Designing a nanobody against a PqqD family protein

The target is a PqqD family protein from unclassified Theionarchaea, possibly a single domain of it. Its site combines strand and loop residues with a largely hydrophobic helical surface.

Target sequence: MRLFVVKTGGRTLRVRKEDFGCAILDRDLYVEGNETVYKVLELFSQGKTLEEAIHILAERENASPEEVRKDVLSLIKMFNDFGWFCEFTETEGE

Starting nanobody: QVQLVESGGGLVQAEGSLRLSCLVSGDTFRIALLGWYRQAPGKQREFVARILQDVLRGYADSVRGRFTISKDNSKKTLYLQMGSLQPEDTAVYYCRLRYGGVYWGQGTQVTVSS

Backbone model:
Amino acid sequence: MRLFVVKTGGRTLRVRKEDFGCAILDRDLYVEGNETVYKVLELFSQGKTLEEAIHILAERENASPEEVRKDVLSLIKMFNDFGWFCEFTETEGE
Amino acid sequence: QVQLVESGGGLVQAEGSLRLSCLVSGDTFRIALLGWYRQAPGKQREFVARILQDVLRGYADSVRGRFTISKDNSKKTLYLQMGSLQPEDTAVYYCRLRYGGVYWGQGTQVTVSS
Repeated sequence: MRLFVVKTGGRTLRVRKEDFGCAILDRDLYVEGNETVYKVLELFSQGKTLEEAIHILAERENASPEEVRKDVLSLIKMFNDFGWFCEFTETEGE
Repeated sequence: QVQLVESGGGLVQAEGSLRLSCLVSGDTFRIALLGWYRQAPGKQREFVARILQDVLRGYADSVRGRFTISKDNSKKTLYLQMGSLQPEDTAVYYCRLRYGGVYWGQGTQVTVSS
């Protein structure tokens, strides 16, 4: 079972692959994420930049980088709502 | 304009199970950050579990492995399945929705007897 660490926004996330996606320990908060969450966190753990992760995922999924970017940015917003990442915010409110 | 109504609380013996429901009005249910909080007598309200779409589910360490948060978008209903209940789980449980603003339900009492 793969285990890795992601450091971001002053936090240390301990990530383990699971059948449903991943389990993530963030201090005393236990989080379950889906397969997409796992894939993105794995790439960040390998030191990939946002742009590198988008292109790698687009290649793996045989999808347009533009569509993958939208999905990844939406996921980053979800991480920020959990307090994990502070590097990205939506620039415009709805 | 968002209303949250909890139900399913009650008296249950230790090691028992209970499922809480929260019916949510309005059109942000699917994309909002939804959660359960609880407040025991003499204590501050504390986080229990939260769910963001079908992507992330988070739990306080004290309920990890015993409680499961889920939702049904078609019914606009948030659930908390509570198992292996202990007296320290006794509290008023509150449903919470966050999407720009924050909205709370009025709470449902859960009492776990030993």

Numbering is sequential along each chain, without an antibody scheme. All structures and outcomes here are computed from models of the interface, not measured. Each design makes replacements in the binder and is compared with the parent, the best design so far.

1. Binder Leu56, in CDR2, nestles among target Val37, Met78, Phe79, Phe82 and Trp84, while Tyr59 touches target Tyr30 and hydrogen-bonds to it backbone to backbone. What does Leu56His/Tyr59Leu do? Prediction: It is expected to hurt greatly, and no reliable pose emerges. Polar histidine may suit the hydrophobic patch poorly, and leucine removes an aromatic contact.

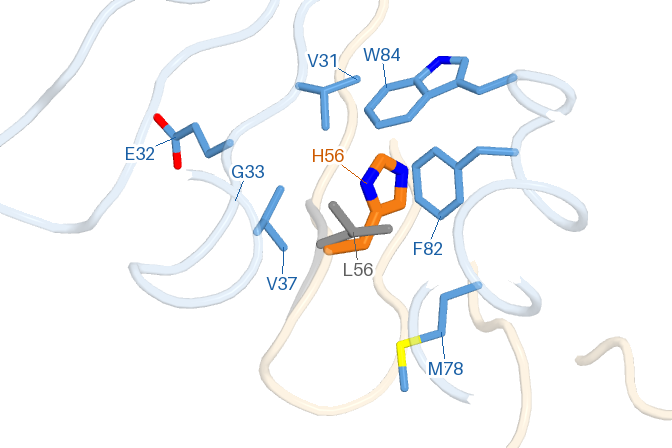
Leu56His overlaid on the parent's pose near Val37, Met78 and Phe82, with the old side chain gray, the new one orange and target residues blue. These views use one predicted model apiece and draw its polar contacts as dashes; the description keeps to bonds found in a majority of the models.

2. Binder Arg50 touches target Phe82, Leu56 occupies the hydrophobic patch, and Arg57 pairs its backbone with target Glu32. How does Arg50Leu/Leu56Trp/Arg57Val fare? Prediction: It underperforms badly in silico, with no dependable placement. Tryptophan may be too bulky for the patch, though any of the replacements could be responsible.

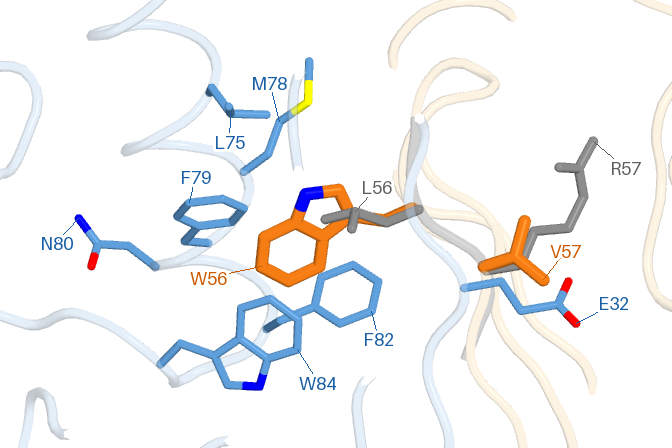
Leu56Trp/Arg57Val overlaid on the parent's pose near target Glu32, Met78, Phe79 and Phe82.

3. Binder Leu52 touches target Met78 and Phe82, and Tyr59 lies against target Tyr30. What follows from Leu52Ile/Tyr59Trp? Prediction: Predicted binding is improved, and this becomes the parent. Ile52 keeps only Met78, while Trp59 retains the Tyr30 contacts and also reaches target Glu32. Binder Arg57 gains a salt bridge to Glu32, and Leu33 meets target Asp81. The larger ring plausibly covers the strand better, though its contribution is not isolated.

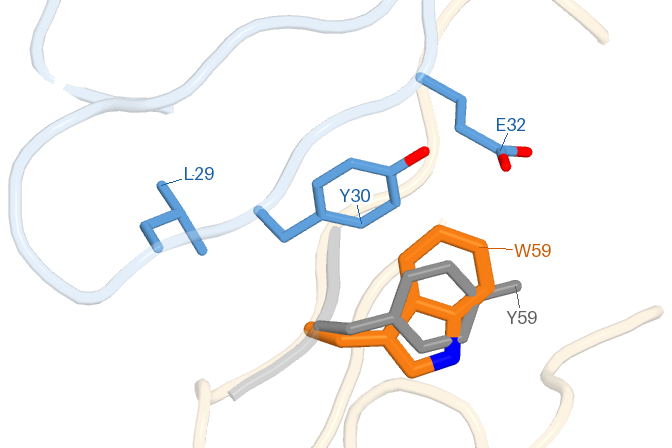
Tyr59Trp with target Leu29, Tyr30 and Glu32.

4. Binder Arg50 rests against target Phe82; Val55 touches target Met78 and shares a backbone hydrogen bond with target Asn34. What is the effect of Arg50Leu/Val55His? Prediction: It is predicted to be severely damaging. Those contacts survive, and His55 adds side-on contact with Asn34 and target Leu75, but binder Asp61 loses its hold on target Asp28. The bulkier histidine or the missing charge may shift the binder.

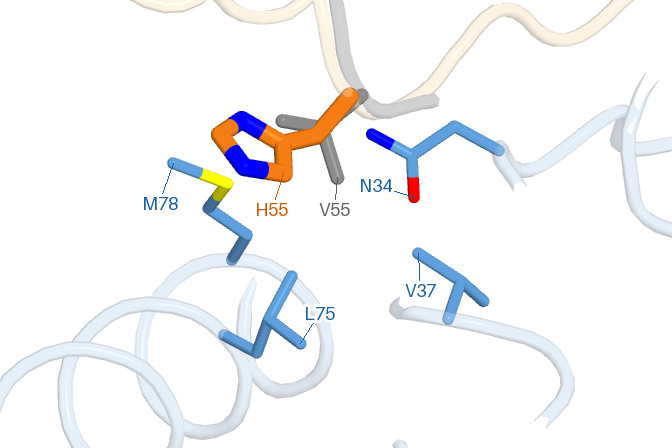
Val55His with target Asn34, Val37, Leu75 and Met78.

5. Binder Leu56 fills the hydrophobic patch, and Arg57 holds target Glu32 by both backbone and charge. What about Leu56Gln/Arg57Gln? Prediction: Predicted binding is sharply reduced, and the pose becomes uncertain. Glutamine probably replaces neither leucine's nonpolar surface nor arginine's charge.

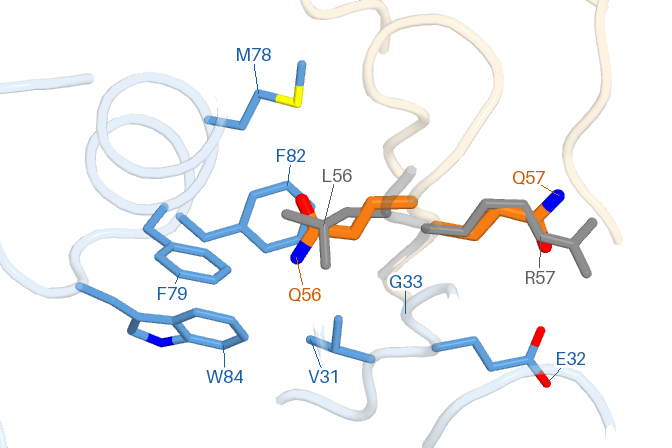
Leu56Gln/Arg57Gln overlaid on the parent's pose near target Glu32, Met78 and Phe82.

6. Binder Leu33 touches target Asp81, and Gly58 only grazes target Leu29, Tyr30, Val31 and Phe82. How does Leu33Val/Gly58Glu compare? Prediction: It underperforms in silico. Val33 loses steady contact, while Glu58 presses against Leu29, Val31 and Phe82. Binder Asp54 gains a hydrogen bond to target Asn34, but Trp59 and Asp61 lose their backbone bonds and Phe47 leaves Leu29. The added side chain may wedge the strands apart.

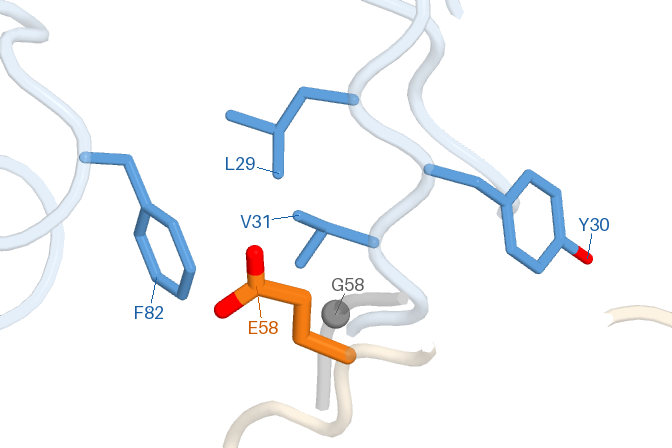
Gly58Glu with target Leu29, Tyr30, Val31 and Phe82.

7. Binder Arg50 contacts target Phe82, whereas Asp54 merely brushes target Asn34. What comes of Arg50Tyr/Asp54Ser? Prediction: It is expected to hurt substantially. The contacts are essentially the same and do not explain the drop, although losing a positive charge near target Asp81 might matter.

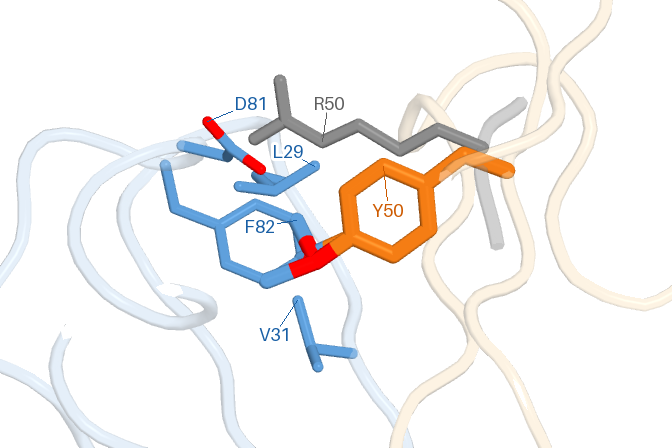
Arg50Tyr with target Leu29, Val31, Asp81 and Phe82.

8. Binder Leu33 meets target Asp81, and Ile52 meets target Met78. What does Leu33Glu/Ile52Trp do? Prediction: Predicted binding is about unchanged, so the parent stays. Trp52 spreads over target Ser74, Leu75 and Met78, while Glu33 brings a like charge close to Asp81. Binder Leu56 trades target Phe82 for Leu75, and Val55 loses Met78. Gains and losses may cancel.

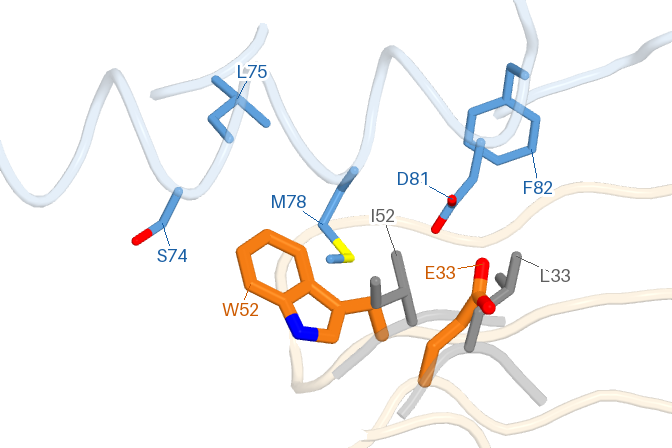
Leu33Glu/Ile52Trp with target Ser74, Leu75, Met78 and Asp81.

9. Binder Gln53 touches target Met78, and Gly58 skims the target strand around Tyr30. How does Gln53Ile/Gly58Ser fare? Prediction: It is predicted to be highly damaging, leaving no trustworthy pose. Together with design 6, this suggests little room for a side chain at 58, though Ile53 could also be responsible.

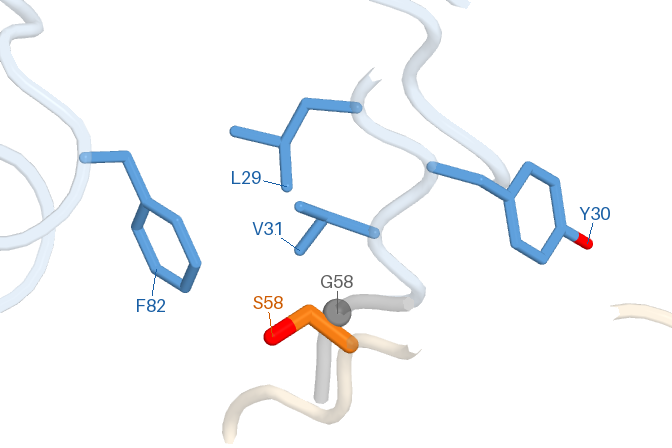
Gly58Ser with target Leu29, Tyr30, Val31 and Phe82.

10. Binder Asp54 lies at the edge of target Asn34, and Arg57 forms backbone and ionic bonds with target Glu32. What follows from Asp54Gly/Arg57Asn? Prediction: Predicted binding is greatly reduced, with no settled placement. Asparagine cannot form the salt bridge, and glycine may loosen the loop.

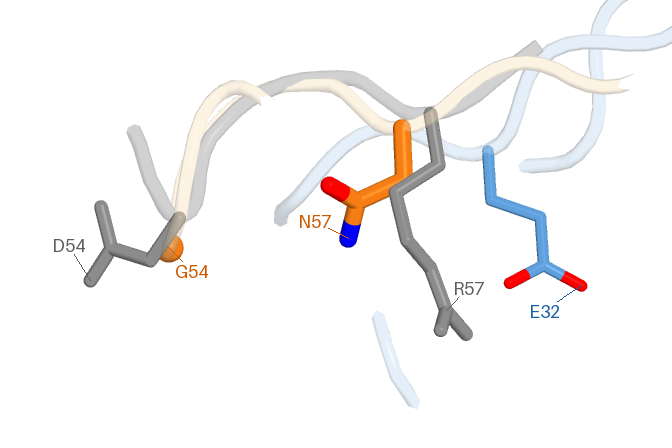
Asp54Gly/Arg57Asn with target Glu32.

11. Binder Trp59 covers target Tyr30 and Glu32, while Arg96 in CDR3 has no lasting target contact. What is the effect of Trp59Lys/Arg96Ser? Prediction: It underperforms by a wide margin in silico. Lys59 keeps the Tyr30 contacts but loses Glu32, despite their opposite charges, and Ser96 makes no steady contact. A broad ring may matter more than charge at 59, though Ser96 could act indirectly.

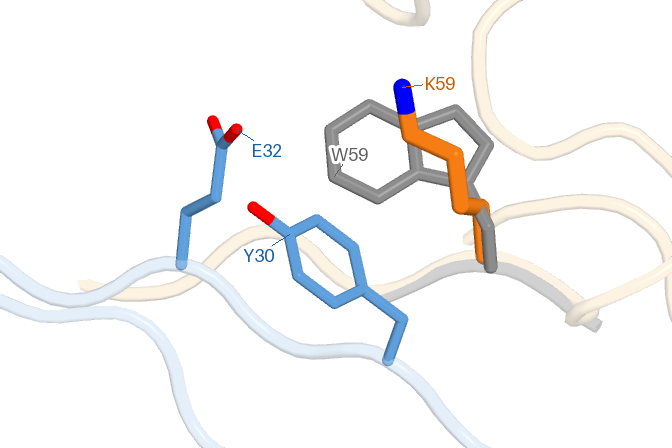
Trp59Lys with target Tyr30 and Glu32.

12. Binder Arg50 lies against target Phe82, and Val102 makes no steady target contact. What about Arg50Lys/Val102Thr? Prediction: It outperforms the parent in silico and is carried forward. Lys50 touches target Leu29 as well as Phe82, and Thr102 stays out of contact. Binder Leu33 leaves target Asp81, and Asp61 fits less closely against target Asp28. Lysine may fit better while preserving the charge, but the two replacements are not separated.

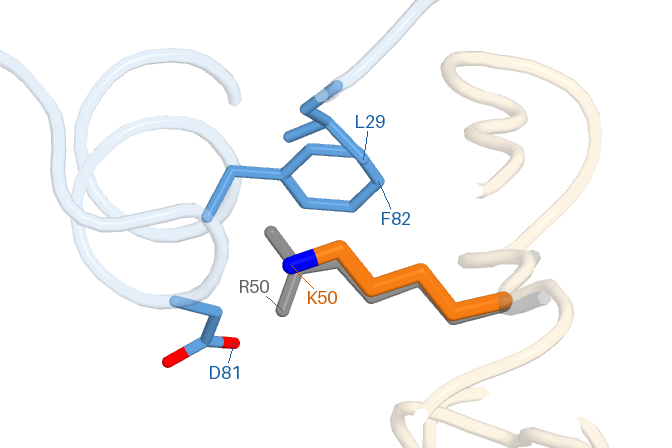
Arg50Lys with target Leu29, Asp81 and Phe82.

13. Binder Thr28 has no stable target contact, and Gln53 touches target Met78. How does Thr28Ile/Gln53Glu compare? Prediction: It is predicted to be tolerated, without displacing the parent. Ile28 stays out of contact, and Glu53 keeps Met78, probably because glutamate and glutamine are so alike in shape.

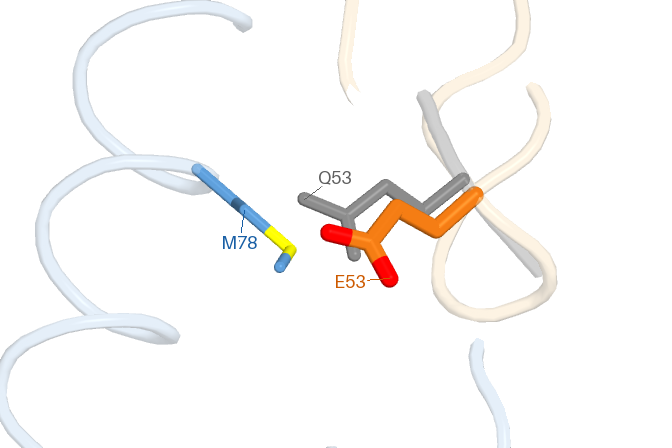
Gln53Glu with target Met78.

14. Neither Tyr99 nor Gly100, in the binder's CDR3, steadily touches the target. What does Tyr99Gly/Gly100Arg do? Prediction: Predicted binding is essentially unchanged, and the parent is kept. The new residues also lie outside the interface, which probably explains their tolerance.

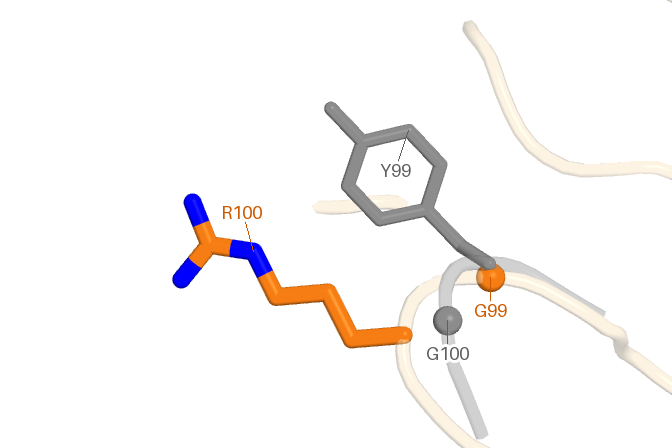
Tyr99Gly/Gly100Arg, with no target residue near enough to draw.

15. Binder Leu56 contacts target Val37, Met78, Phe79 and Phe82, and Arg57 pairs with target Glu32. What comes of Leu56Gln/Arg57Met? Prediction: It is expected to hurt severely, and no reliable pose is found. Methionine is long but uncharged, so the likely costs resemble those in design 5.

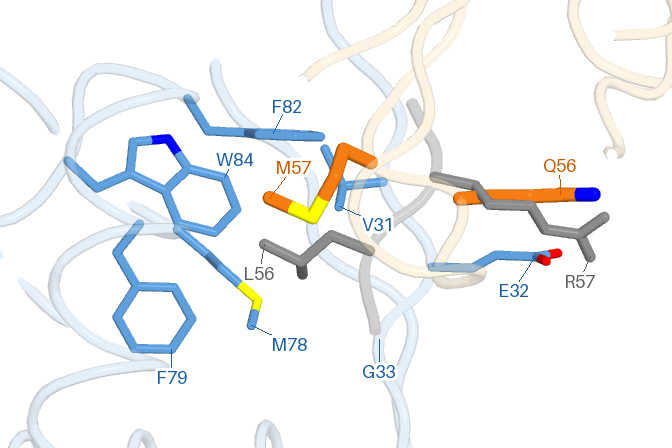
Leu56Gln/Arg57Met overlaid on the parent's pose near target Glu32, Met78 and Phe82.

16. Binder Asp54 grazes target Asn34, and Leu56 sits in the hydrophobic patch. How does Asp54Glu/Leu56Arg fare? Prediction: It is predicted to be very damaging, with the placement unresolved. Arg57 is retained, so the likeliest cause is the charge introduced into the patch, though Glu54 may contribute.

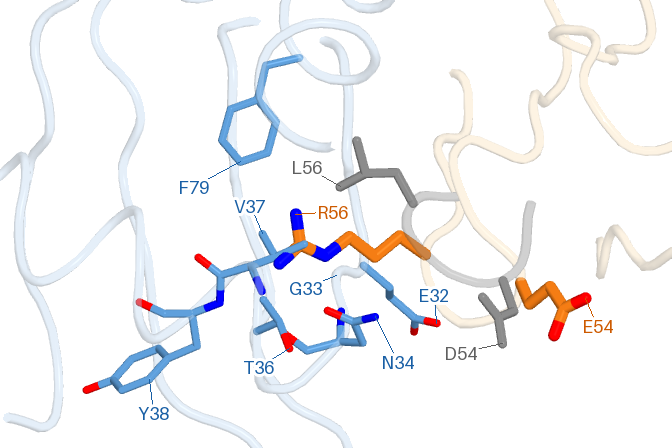
Asp54Glu/Leu56Arg overlaid on the parent's pose near target Asn34, Val37 and Phe79.

17. Binder Lys50 touches target Leu29 and Phe82, Gln53 touches target Met78, and Trp59 spans target Tyr30 and Glu32. What follows from Lys50Arg/Gln53Glu/Trp59Tyr? Prediction: Predicted binding is much reduced. Arg50 gains a hydrogen bond to the Phe82 backbone but loses Leu29, and Glu53 keeps Met78. Tyr59 loses Glu32, and binder Arg57 loses its salt bridge. Since Glu53 is tolerated in design 13, the two reversions are the likelier cause.

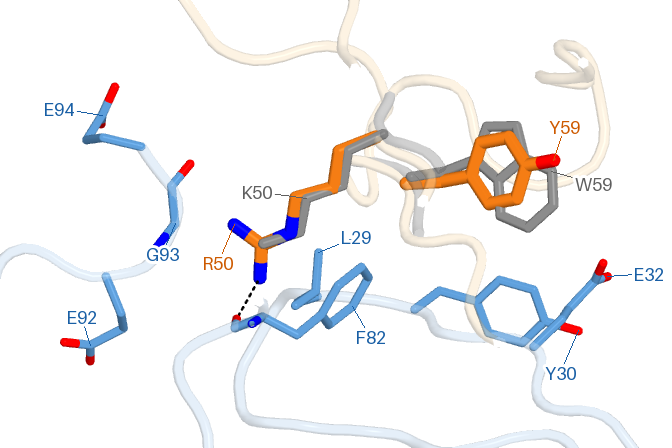
Lys50Arg/Trp59Tyr with target Leu29, Tyr30, Glu32 and Phe82.

18. Binder Arg30 and Gly100 lack steady target contacts, and Gln53 rests against target Met78. What is the effect of Arg30Ser/Gln53Glu/Gly100Arg? Prediction: It is predicted to be advantageous and is kept. The replaced positions gain no contacts, but binder Lys50 gives up target Leu29 and hydrogen-bonds to the backbone of target Asp81. Binder Leu33 returns to Asp81, and Arg98 forms a salt bridge with it. The benefit appears indirect and cannot be assigned to one replacement.

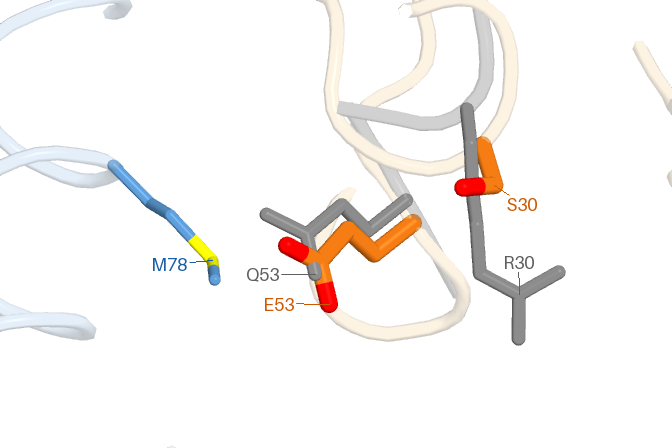
Arg30Ser/Gln53Glu with target Met78.

Design 18 is the best overall, with a confidently modelled interface and predicted binding far above that of the start. It carries Arg30Ser/Arg50Lys/Leu52Ile/Gln53Glu/Tyr59Trp/Gly100Arg/Val102Thr.

Final nanobody: QVQLVESGGGLVQAEGSLRLSCLVSGDTFSIALLGWYRQAPGKQREFVAKIIEDVLRGWADSVRGRFTISKDNSKKTLYLQMGSLQPEDTAVYYCRLRYRGTYWGQGTQVTVSS

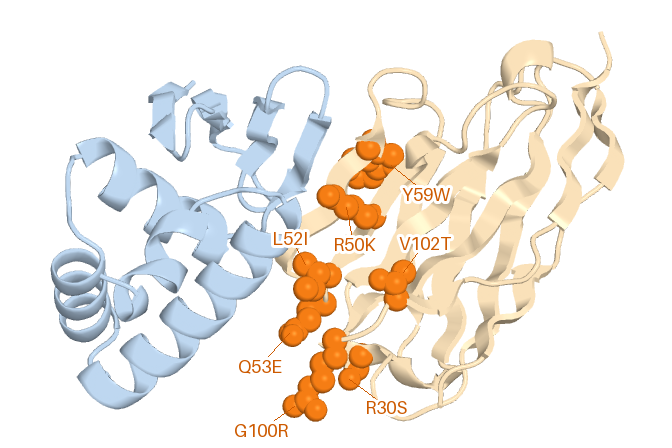
The final complex, with the target pale blue, the binder pale orange and side chains that differ from the start as orange spheres.

For this target, the predictions favor a binder whose CDR2 and adjoining framework run along the target's strand, with backbone bonds from positions 55, 57, 59 and 61 to target Asn34, Glu32, Tyr30 and Asp28. Along this stretch they favor arginine at 57 for the salt bridge, glycine at 58 for a close approach, and tryptophan at 59 to cover Tyr30 and Glu32.

On the target's helical surface, they favor leucine at binder position 56 among Val37, Met78, Phe79 and Phe82, with Ile52 and Val55 against Met78. Binder Lys50 and Arg98 supply positive charge around target Asp81, and position 53 accepts glutamine or glutamate.

The predictions argue against polar, charged or bulky residues at 56, a side chain at 58, and loss of the positive charge at 50 or 57. Because every design combines replacements, these preferences remain inferences.